Interviewer: The target is a STAS/SEC14 domain-containing protein from Robiginitalea.

Target sequence: MQPSPELAVFQLHESITSFNMPTTLVFKETRDYLEITLKNPRKKGTEVDTFADMWREFALQCRATDQVRVMARIQLRQKQSVESAYQIARAAIKGSWQREYKLALVARLEDHFYLTLLRDFMVHEGFEVDLFTSRRAARRWLLSE

Starting minibinder: MKKERELLIEQADYANELIDFLTEKIDEISNSGGDSPKGEKQKRFFRSMRPRYKKKFDEILAQLEEEEEE

In silico complex, binder last:
Amino acid sequence: MQPSPELAVFQLHESITSFNMPTTLVFKETRDYLEITLKNPRKKGTEVDTFADMWREFALQCRATDQVRVMARIQLRQKQSVESAYQIARAAIKGSWQREYKLALVARLEDHFYLTLLRDFMVHEGFEVDLFTSRRAARRWLLSE
Amino acid sequence: MKKERELLIEQADYANELIDFLTEKIDEISNSGGDSPKGEKQKRFFRSMRPRYKKKFDEILAQLEEEEEE
Repeated sequence: MQPSPELAVFQLHESITSFNMPTTLVFKETRDYLEITLKNPRKKGTEVDTFADMWREFALQCRATDQVRVMARIQLRQKQSVESAYQIARAAIKGSWQREYKLALVARLEDHFYLTLLRDFMVHEGFEVDLFTSRRAARRWLLSE
Repeated sequence: MKKERELLIEQADYANELIDFLTEKIDEISNSGGDSPKGEKQKRFFRSMRPRYKKKFDEILAQLEEEEEE
């Protein structure tokens, strides 16, 4: 009888609700939209651990700045799973992100596969979300209509 | 080429992971009485995604095979 590797348990099948490591949000208000940069942990910025906390902070800043257009620049170095993309979208649906908000996701090409999943999940639920490789294209889209 | 090949392999793995995930979600909805209009809409969405990502997976494999031939 081994001393106990039974701790390799399946008890951790709860839904993924958090980033792989804390994520830092850096906010920059422009005249026409709110810019939020998501970075790996660092001293400056607002640290969030869960997807719900991220959306709550996004919504809080939208209200504080009276902005409904958001550019989120994704500069995280960690890969997200398919389930993470689904759960991020679920956290928006259940929580604080409003369908009146317009969200542009700006990311490097290698991140686009999983961010496309996130966009597709969110758009299917009625959110206005799109994905871009450049800030200029994202800004143009945010300001269109 | 090495980073580009690694990215293609990663995308193929994601496509497979997605197809499996979508299948699991469709089953979950069906097992929880997913005959509601909302449940049916969600299943139709997931079903429409699977062939799209299967096609992407096949395209990636074809690309990787071309790179292996001398």

Designer: Every structure and binding change here comes from a computational model rather than from measurement.

Interviewer: The first step is E10Q/F21W, in the binder's first helix. Glu10 forms a salt bridge with the target's Lys79, and Phe21 rests on its Val82, Glu83 and Tyr86. What happens?

Designer: The pair is predicted to improve binding and becomes the reference, the design that subsequent edits build on. Gln10 gives up the salt bridge. Trp21 keeps the target's Val82 and Tyr86, reaches Phe121 and hydrogen-bonds to Glu83. A larger ring carrying an NH donor plausibly suits this greasy patch with an acidic edge, though the edits' effects aren't separated.

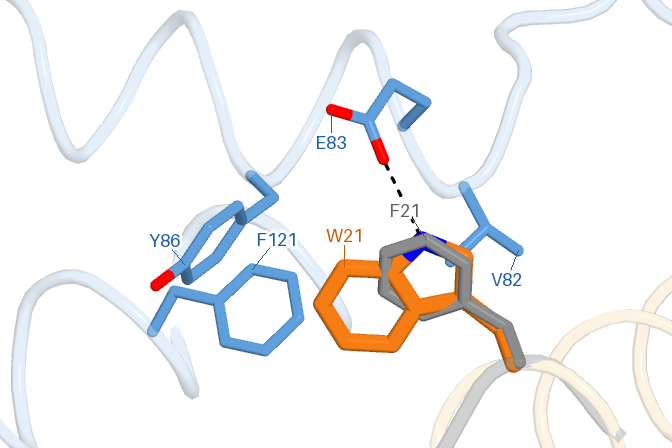
F21W with the target's Val82, Glu83, Tyr86 and Phe121, the old binder overlaid on the new pose; old side chain gray, new one orange, target residues blue. Here and below, any dashes link polar atoms that lie close in one sampled model; the discussion ignores those that don't recur across predictions.

Interviewer: What about D13L? The binder's Asp13, in the first helix, has no stable contact with the target.

Designer: It ranks about the same, so the reference stays. Leu13 finds no partner either, and a hydrophobic side chain presumably needs something to cover before it helps.

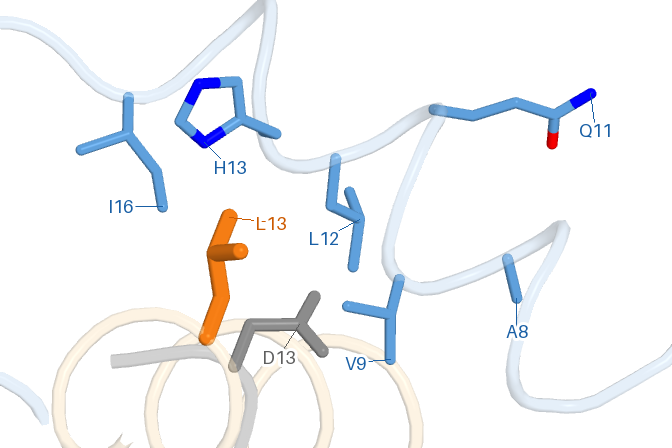
D13L with the target's Ala8, Val9, Gln11, Leu12, His13 and Ile16.

Interviewer: And I9L/E68D? The binder's Ile9, in the first helix, and Glu68, late in the second, both lie outside the interface.

Designer: The prediction is essentially unchanged, and neither edit is kept. Both preserve the side chain's character, and neither engages the target.

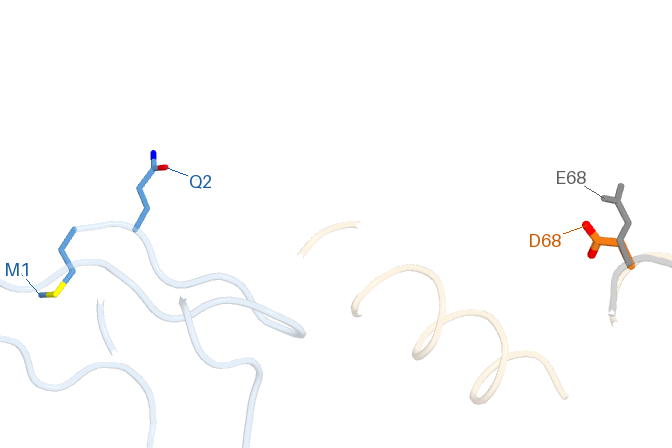
E68D with the target's Met1 and Gln2.

Interviewer: Next is L18S/K25V, in the first helix. Leu18 lies against the target's Val82 and Leu117, while Lys25 grazes its Glu83.

Designer: That comes out behind in the prediction and is dropped. Ser18 only skims the leucine's partners, Val25 brushes the target's Phe10, and the binder shifts. A small polar residue probably leaves the hydrophobic patch poorly covered, but the valine may contribute too.

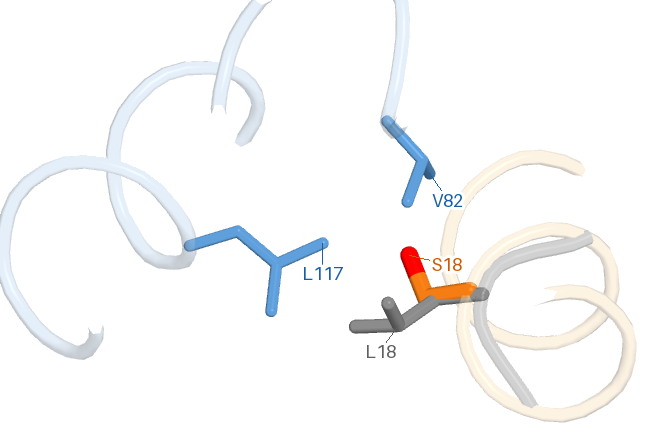
L18S with the target's Val82 and Leu117, the old binder overlaid on the new pose.

Interviewer: How does R5K/F45D fare? The binder's Arg5 has no lasting target contact; Phe45, in its second helix, sits against the target's Phe121 and His124.

Designer: It scores below the reference. Lys5 stays uninvolved. Asp45 touches and hydrogen-bonds to the target's His124 but lets go of Phe121, and the pose moves. A polar bond seems a poor exchange for aromatic packing here.

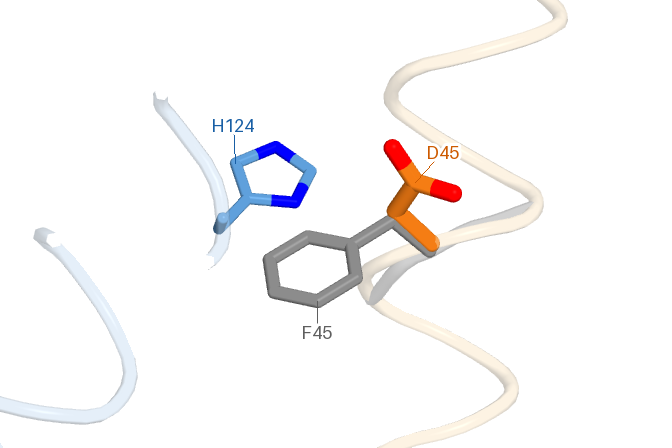
F45D with the target's His124, the old binder overlaid on the new pose.

Interviewer: Take E17K alone. Glu17, in the binder's first helix, leans on the target's Val82.

Designer: This is predicted to impair binding, so the glutamate stays. Lys17 makes no consistent contact. Losing Val82 may matter, as may bringing a positive charge toward the target's Lys79, but the contacts don't settle the cause.

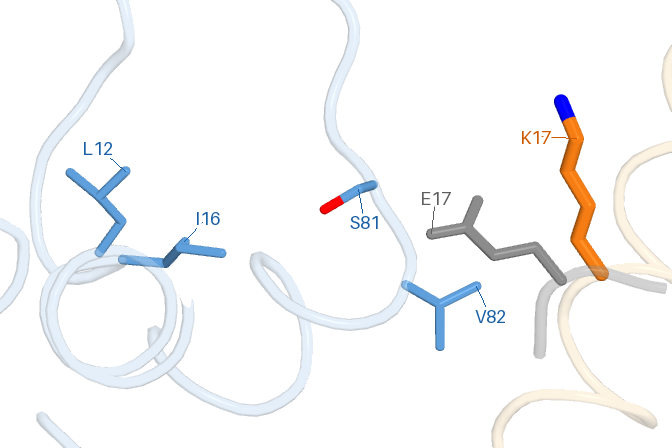
E17K with the target's Leu12, Ile16, Ser81 and Val82.

Interviewer: Then Y14W/M49N. Tyr14, in the first helix, hydrogen-bonds to the backbone of the target's Gln80 and touches Ser81, Val82, Phe113, Tyr114 and Leu117. Met49, in the second, meets the target's Phe121.

Designer: The design ranks far worse and is set aside. Trp14 keeps the hydrophobic partners but loses the backbone bond. Asn49 leaves the target's Phe121 and hardly reaches Asp120, while the binder's Arg52 ends up near the target's like-charged Arg119. Extra bulk at 14, lost hydrophobic cover at 49, or both could be responsible.

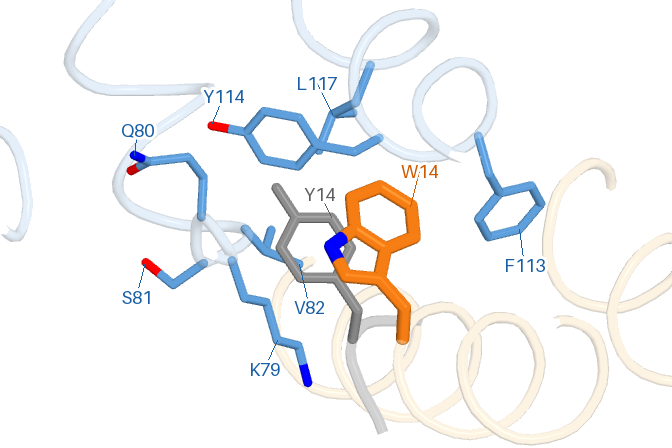
Y14W with the target's Lys79, Gln80, Ser81, Val82, Phe113, Tyr114 and Leu117.

Interviewer: What does Y14L do, replacing that same tyrosine with its Gln80 backbone bond and broad packing?

Designer: It is predicted to boost binding and becomes the reference. Leu14 nestles against the target's Phe113 and Tyr114, and the binder's Ala15 now meets Phe113 too. So the backbone bond is dispensable. A compact hydrophobic side chain may let the helix settle more snugly against those rings.

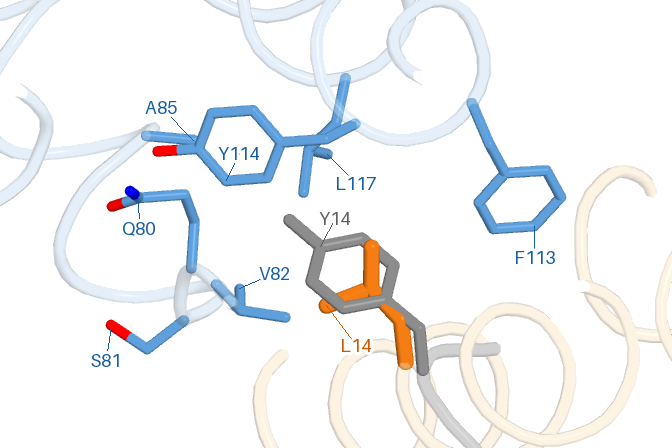
Y14L with the target's Gln80, Ser81, Val82, Ala85, Phe113, Tyr114 and Leu117.

Interviewer: Now L18F/K56L. The binder's Leu18 covers the target's Val82 and Leu117, and Lys56, in the second helix, lies along the target's Phe113.

Designer: It ranks worse, and the reference stands. Leu56 retains the lysine's contact. Phe18 keeps the leucine's partners and adds the target's Phe121, but the binder's Met49 moves off that ring toward Asp120. The phenylalanine may be crowding a useful neighbor, although the leucine at 56 could share the cost.

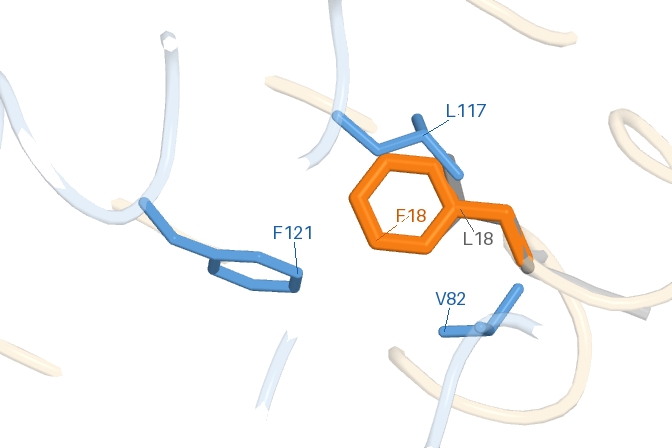
L18F with the target's Val82, Leu117 and Phe121.

Interviewer: What of F45I/I60T, both in the second helix? Phe45 touches the target's Phe121 and His124, and Ile60 its Phe113.

Designer: Together they are predicted to diminish binding, so both are discarded. Ile45 reaches only the target's His124, and Thr60 loses touch with the target. Each withdraws from an aromatic ring, suggesting that reach matters along with hydrophobicity.

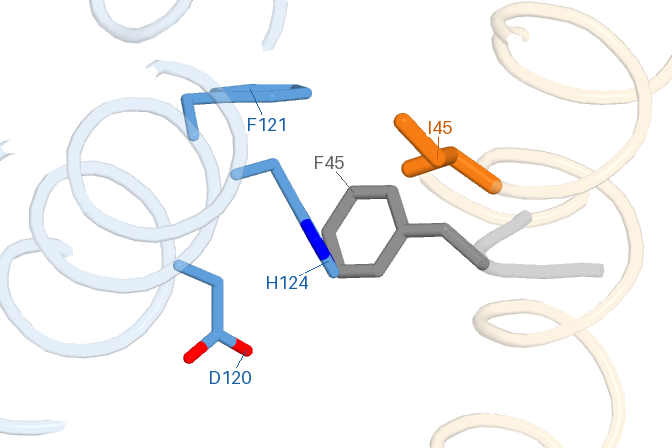
F45I with the target's Asp120, Phe121 and His124.

Interviewer: And Q10A? The binder's Gln10 now rests against the target's Lys79.

Designer: It scores level with the reference, which keeps Gln10. Ala10 has no dependable contact, so touching that lysine apparently adds little.

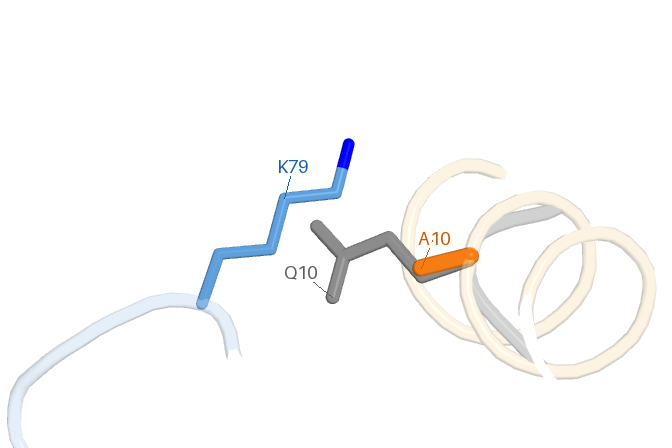
Q10A with the target's Lys79.

Interviewer: Consider W21Q/I60Y. The binder's Trp21 spans the target's Val82, Tyr86 and Phe121 and hydrogen-bonds to Glu83; the binder's Ile60 touches the target's Phe113.

Designer: That comes out far behind in the prediction and isn't kept. The binder adopts a different pose, with Gln21 on the target's Phe113 and Tyr60 out of contact. Removing the large ring plausibly removes an anchor, though the tyrosine's part is unresolved.

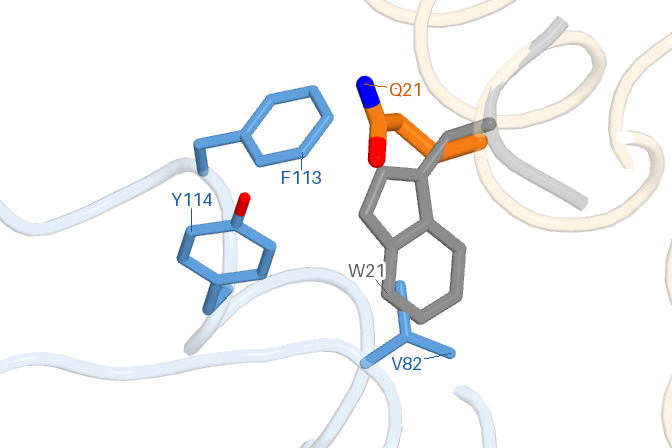
W21Q with the target's Val82, Phe113 and Tyr114, the old binder overlaid on the new pose.

Interviewer: How about L7K/L18A, in the first helix? Leu7 leans on the target's Glu110, and Leu18 on its Val82 and Leu117.

Designer: It scores far below the reference, so both leucines stay. Lys7 keeps its contact and adds a salt bridge to the target's Glu110, but Ala18 scarcely reaches Val82 or Leu117. As with serine, an underfilled hydrophobic site is the likely problem, and an exposed salt bridge may offer little compensation.

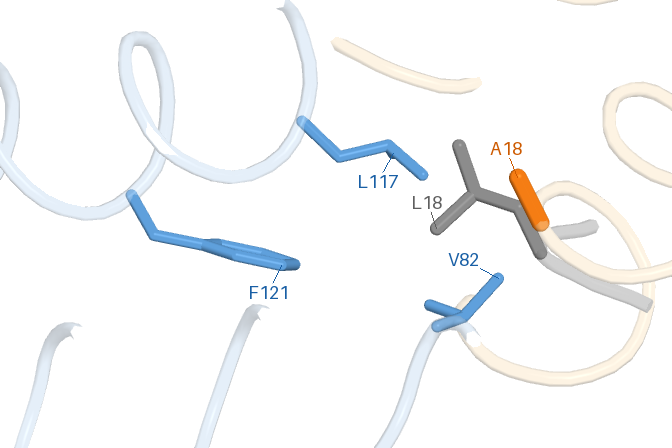
L18A with the target's Val82, Leu117 and Phe121.

Interviewer: Next comes M1S/Q42D. Met1, at the binder's tip, holds no target contact. Gln42, in the second helix, hydrogen-bonds to the target's His124.

Designer: This comes out ahead in the prediction and is the new reference. Ser1 remains unengaged. Asp42 keeps the hydrogen bond, despite sitting near the target's like-charged Glu125. Meanwhile the binder's Lys38 forms a salt bridge with Glu125, and its Lys25 and Phe45 pick up the target's Tyr86 and Asp120, respectively. Those gains may outweigh the repulsion, but neither edit can be credited alone.

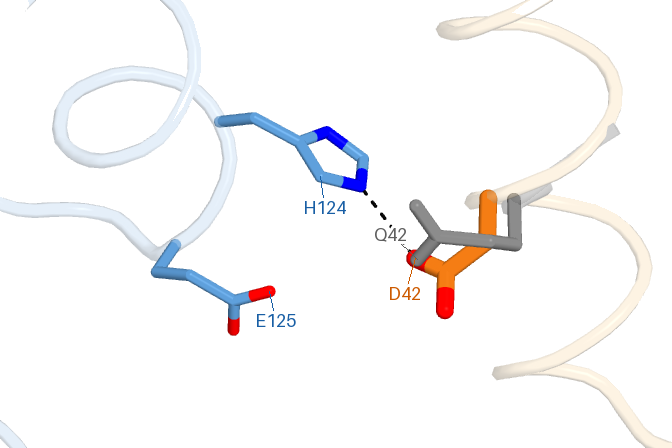
Q42D with the target's His124 and Glu125.

Interviewer: What happens with A15R/F45Q? The binder's Ala15 touches the target's Phe113, and the binder's Phe45 now covers the target's Asp120, Phe121 and His124.

Designer: The pair is predicted to impair binding severely and is dropped. Gln45 touches and hydrogen-bonds to the target's His124 but abandons Phe121, as aspartate and isoleucine did. Arg15 stays on the target's Phe113, while the binder's Gln11 loses it. Both lost aromatic packing and crowding by arginine are plausible causes.

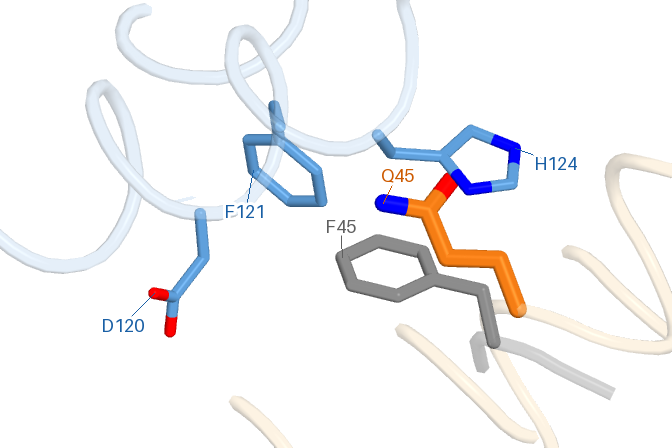
F45Q with the target's Asp120, Phe121 and His124.

Interviewer: And R5E? Arg5, early in the binder's first helix, has no regular partner on the target.

Designer: The ranking hardly moves, and Arg5 stays. Glu5 makes no contact either, so the position is probably too remote for its charge to matter.

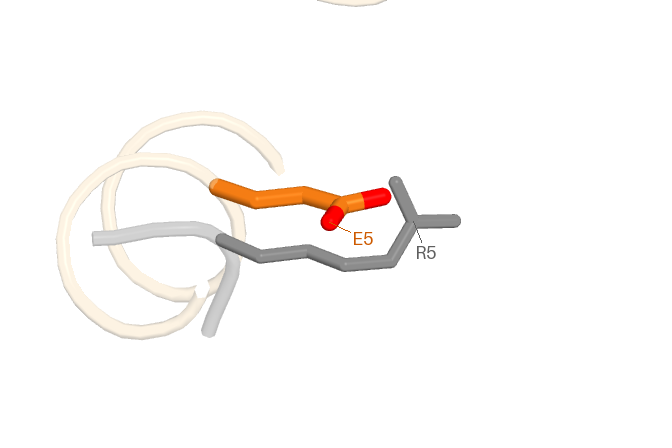
R5E, with no target residue close enough to be drawn.

Interviewer: What about E17A/W21F? The binder's Glu17 now both touches the target's Val82 and hydrogen-bonds to its backbone. Trp21 lies on the target's Val82, Tyr86 and Phe121, with a hydrogen bond to Glu83.

Designer: It ranks about even, leaving the reference in place. Ala17 just brushes the target's Val82, and Phe21 sits on Val82, Glu83 and Tyr86. Both hydrogen bonds go and some nearby packing loosens, so the contacts don't explain the tie. It suggests that either ring can serve at 21, and that lysine's penalty at 17 involves more than lost contact.

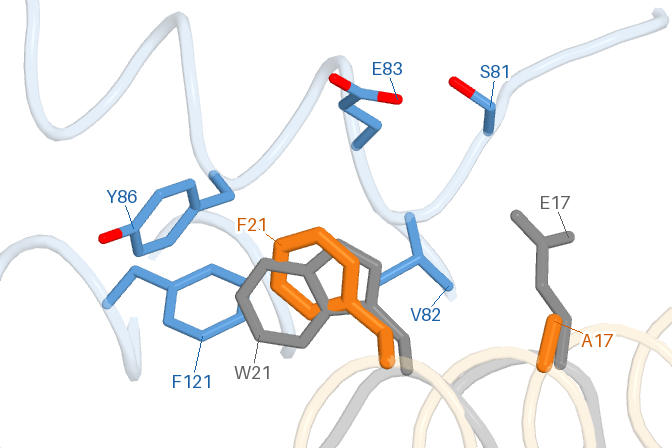
E17A/W21F with the target's Ser81, Val82, Glu83, Tyr86 and Phe121.

Interviewer: Then L14D/D27N, in the first helix. Leu14 currently sits against the target's Phe113, Tyr114 and Leu117; Asp27 is clear of the interface.

Designer: That is predicted to diminish binding and isn't kept. Asn27 stays clear. Asp14 retains the target's Phe113 and forms a salt bridge with Lys79, as does the binder's Glu17. But Asp14 leaves Tyr114 and Leu117, and the binder's Leu7, Gln11 and Ala15 lose their packing. A charge likely suits this hydrophobic site poorly, even with a partner nearby.

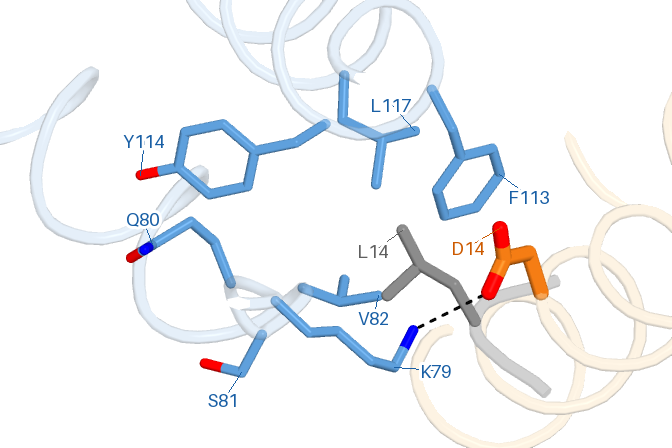
L14D with the target's Lys79, Gln80, Ser81, Val82, Phe113, Tyr114 and Leu117.

Interviewer: Which design is best overall?

Designer: The one carrying M1S/E10Q/Y14L/F21W/Q42D. It ranks far better than the start, and its interface is predicted with confidence.

Final sequence: SKKERELLIQQADLANELIDWLTEKIDEISNSGGDSPKGEKDKRFFRSMRPRYKKKFDEILAQLEEEEEE

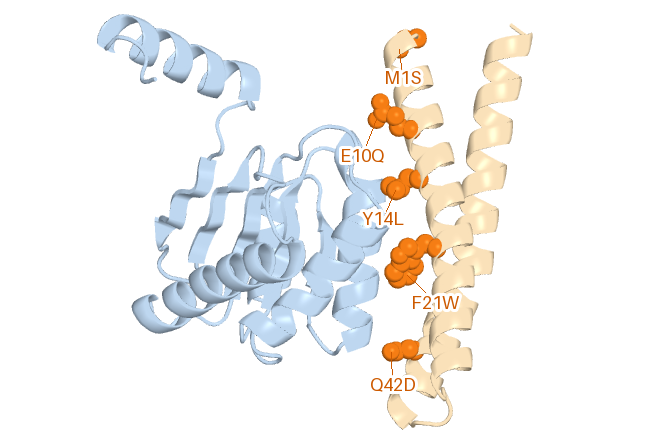
The whole final complex, with the target pale blue, the binder pale orange and side chains that differ from the start as orange spheres.

Interviewer: So what does this target want from a binder?

Designer: The predictions favor well-fitted hydrophobic cover over the target's Val82, Tyr86, Phe113, Tyr114, Leu117 and Phe121. On the binder's first helix, that means leucine at 14, leucine at 18 and an aromatic ring at 21. On the second, it means Phe45 and probably Met49, both reaching the target's Phe121. The evidence is cleanest at 14, since the other positions change only alongside another edit.

Around that core, the best design pairs its Lys38, Asp42 and Arg52 with the target's Glu125, His124 and Asp120, respectively. Binder positions 5, 10 and 13 appear tolerant.

The predictions argue against lysine at 17, against small, polar or charged replacements in the hydrophobic core, and tentatively against extra bulk at 14, 15 or 18. Above all, they favor keeping the core packed over trading that packing for a new salt bridge or hydrogen bond.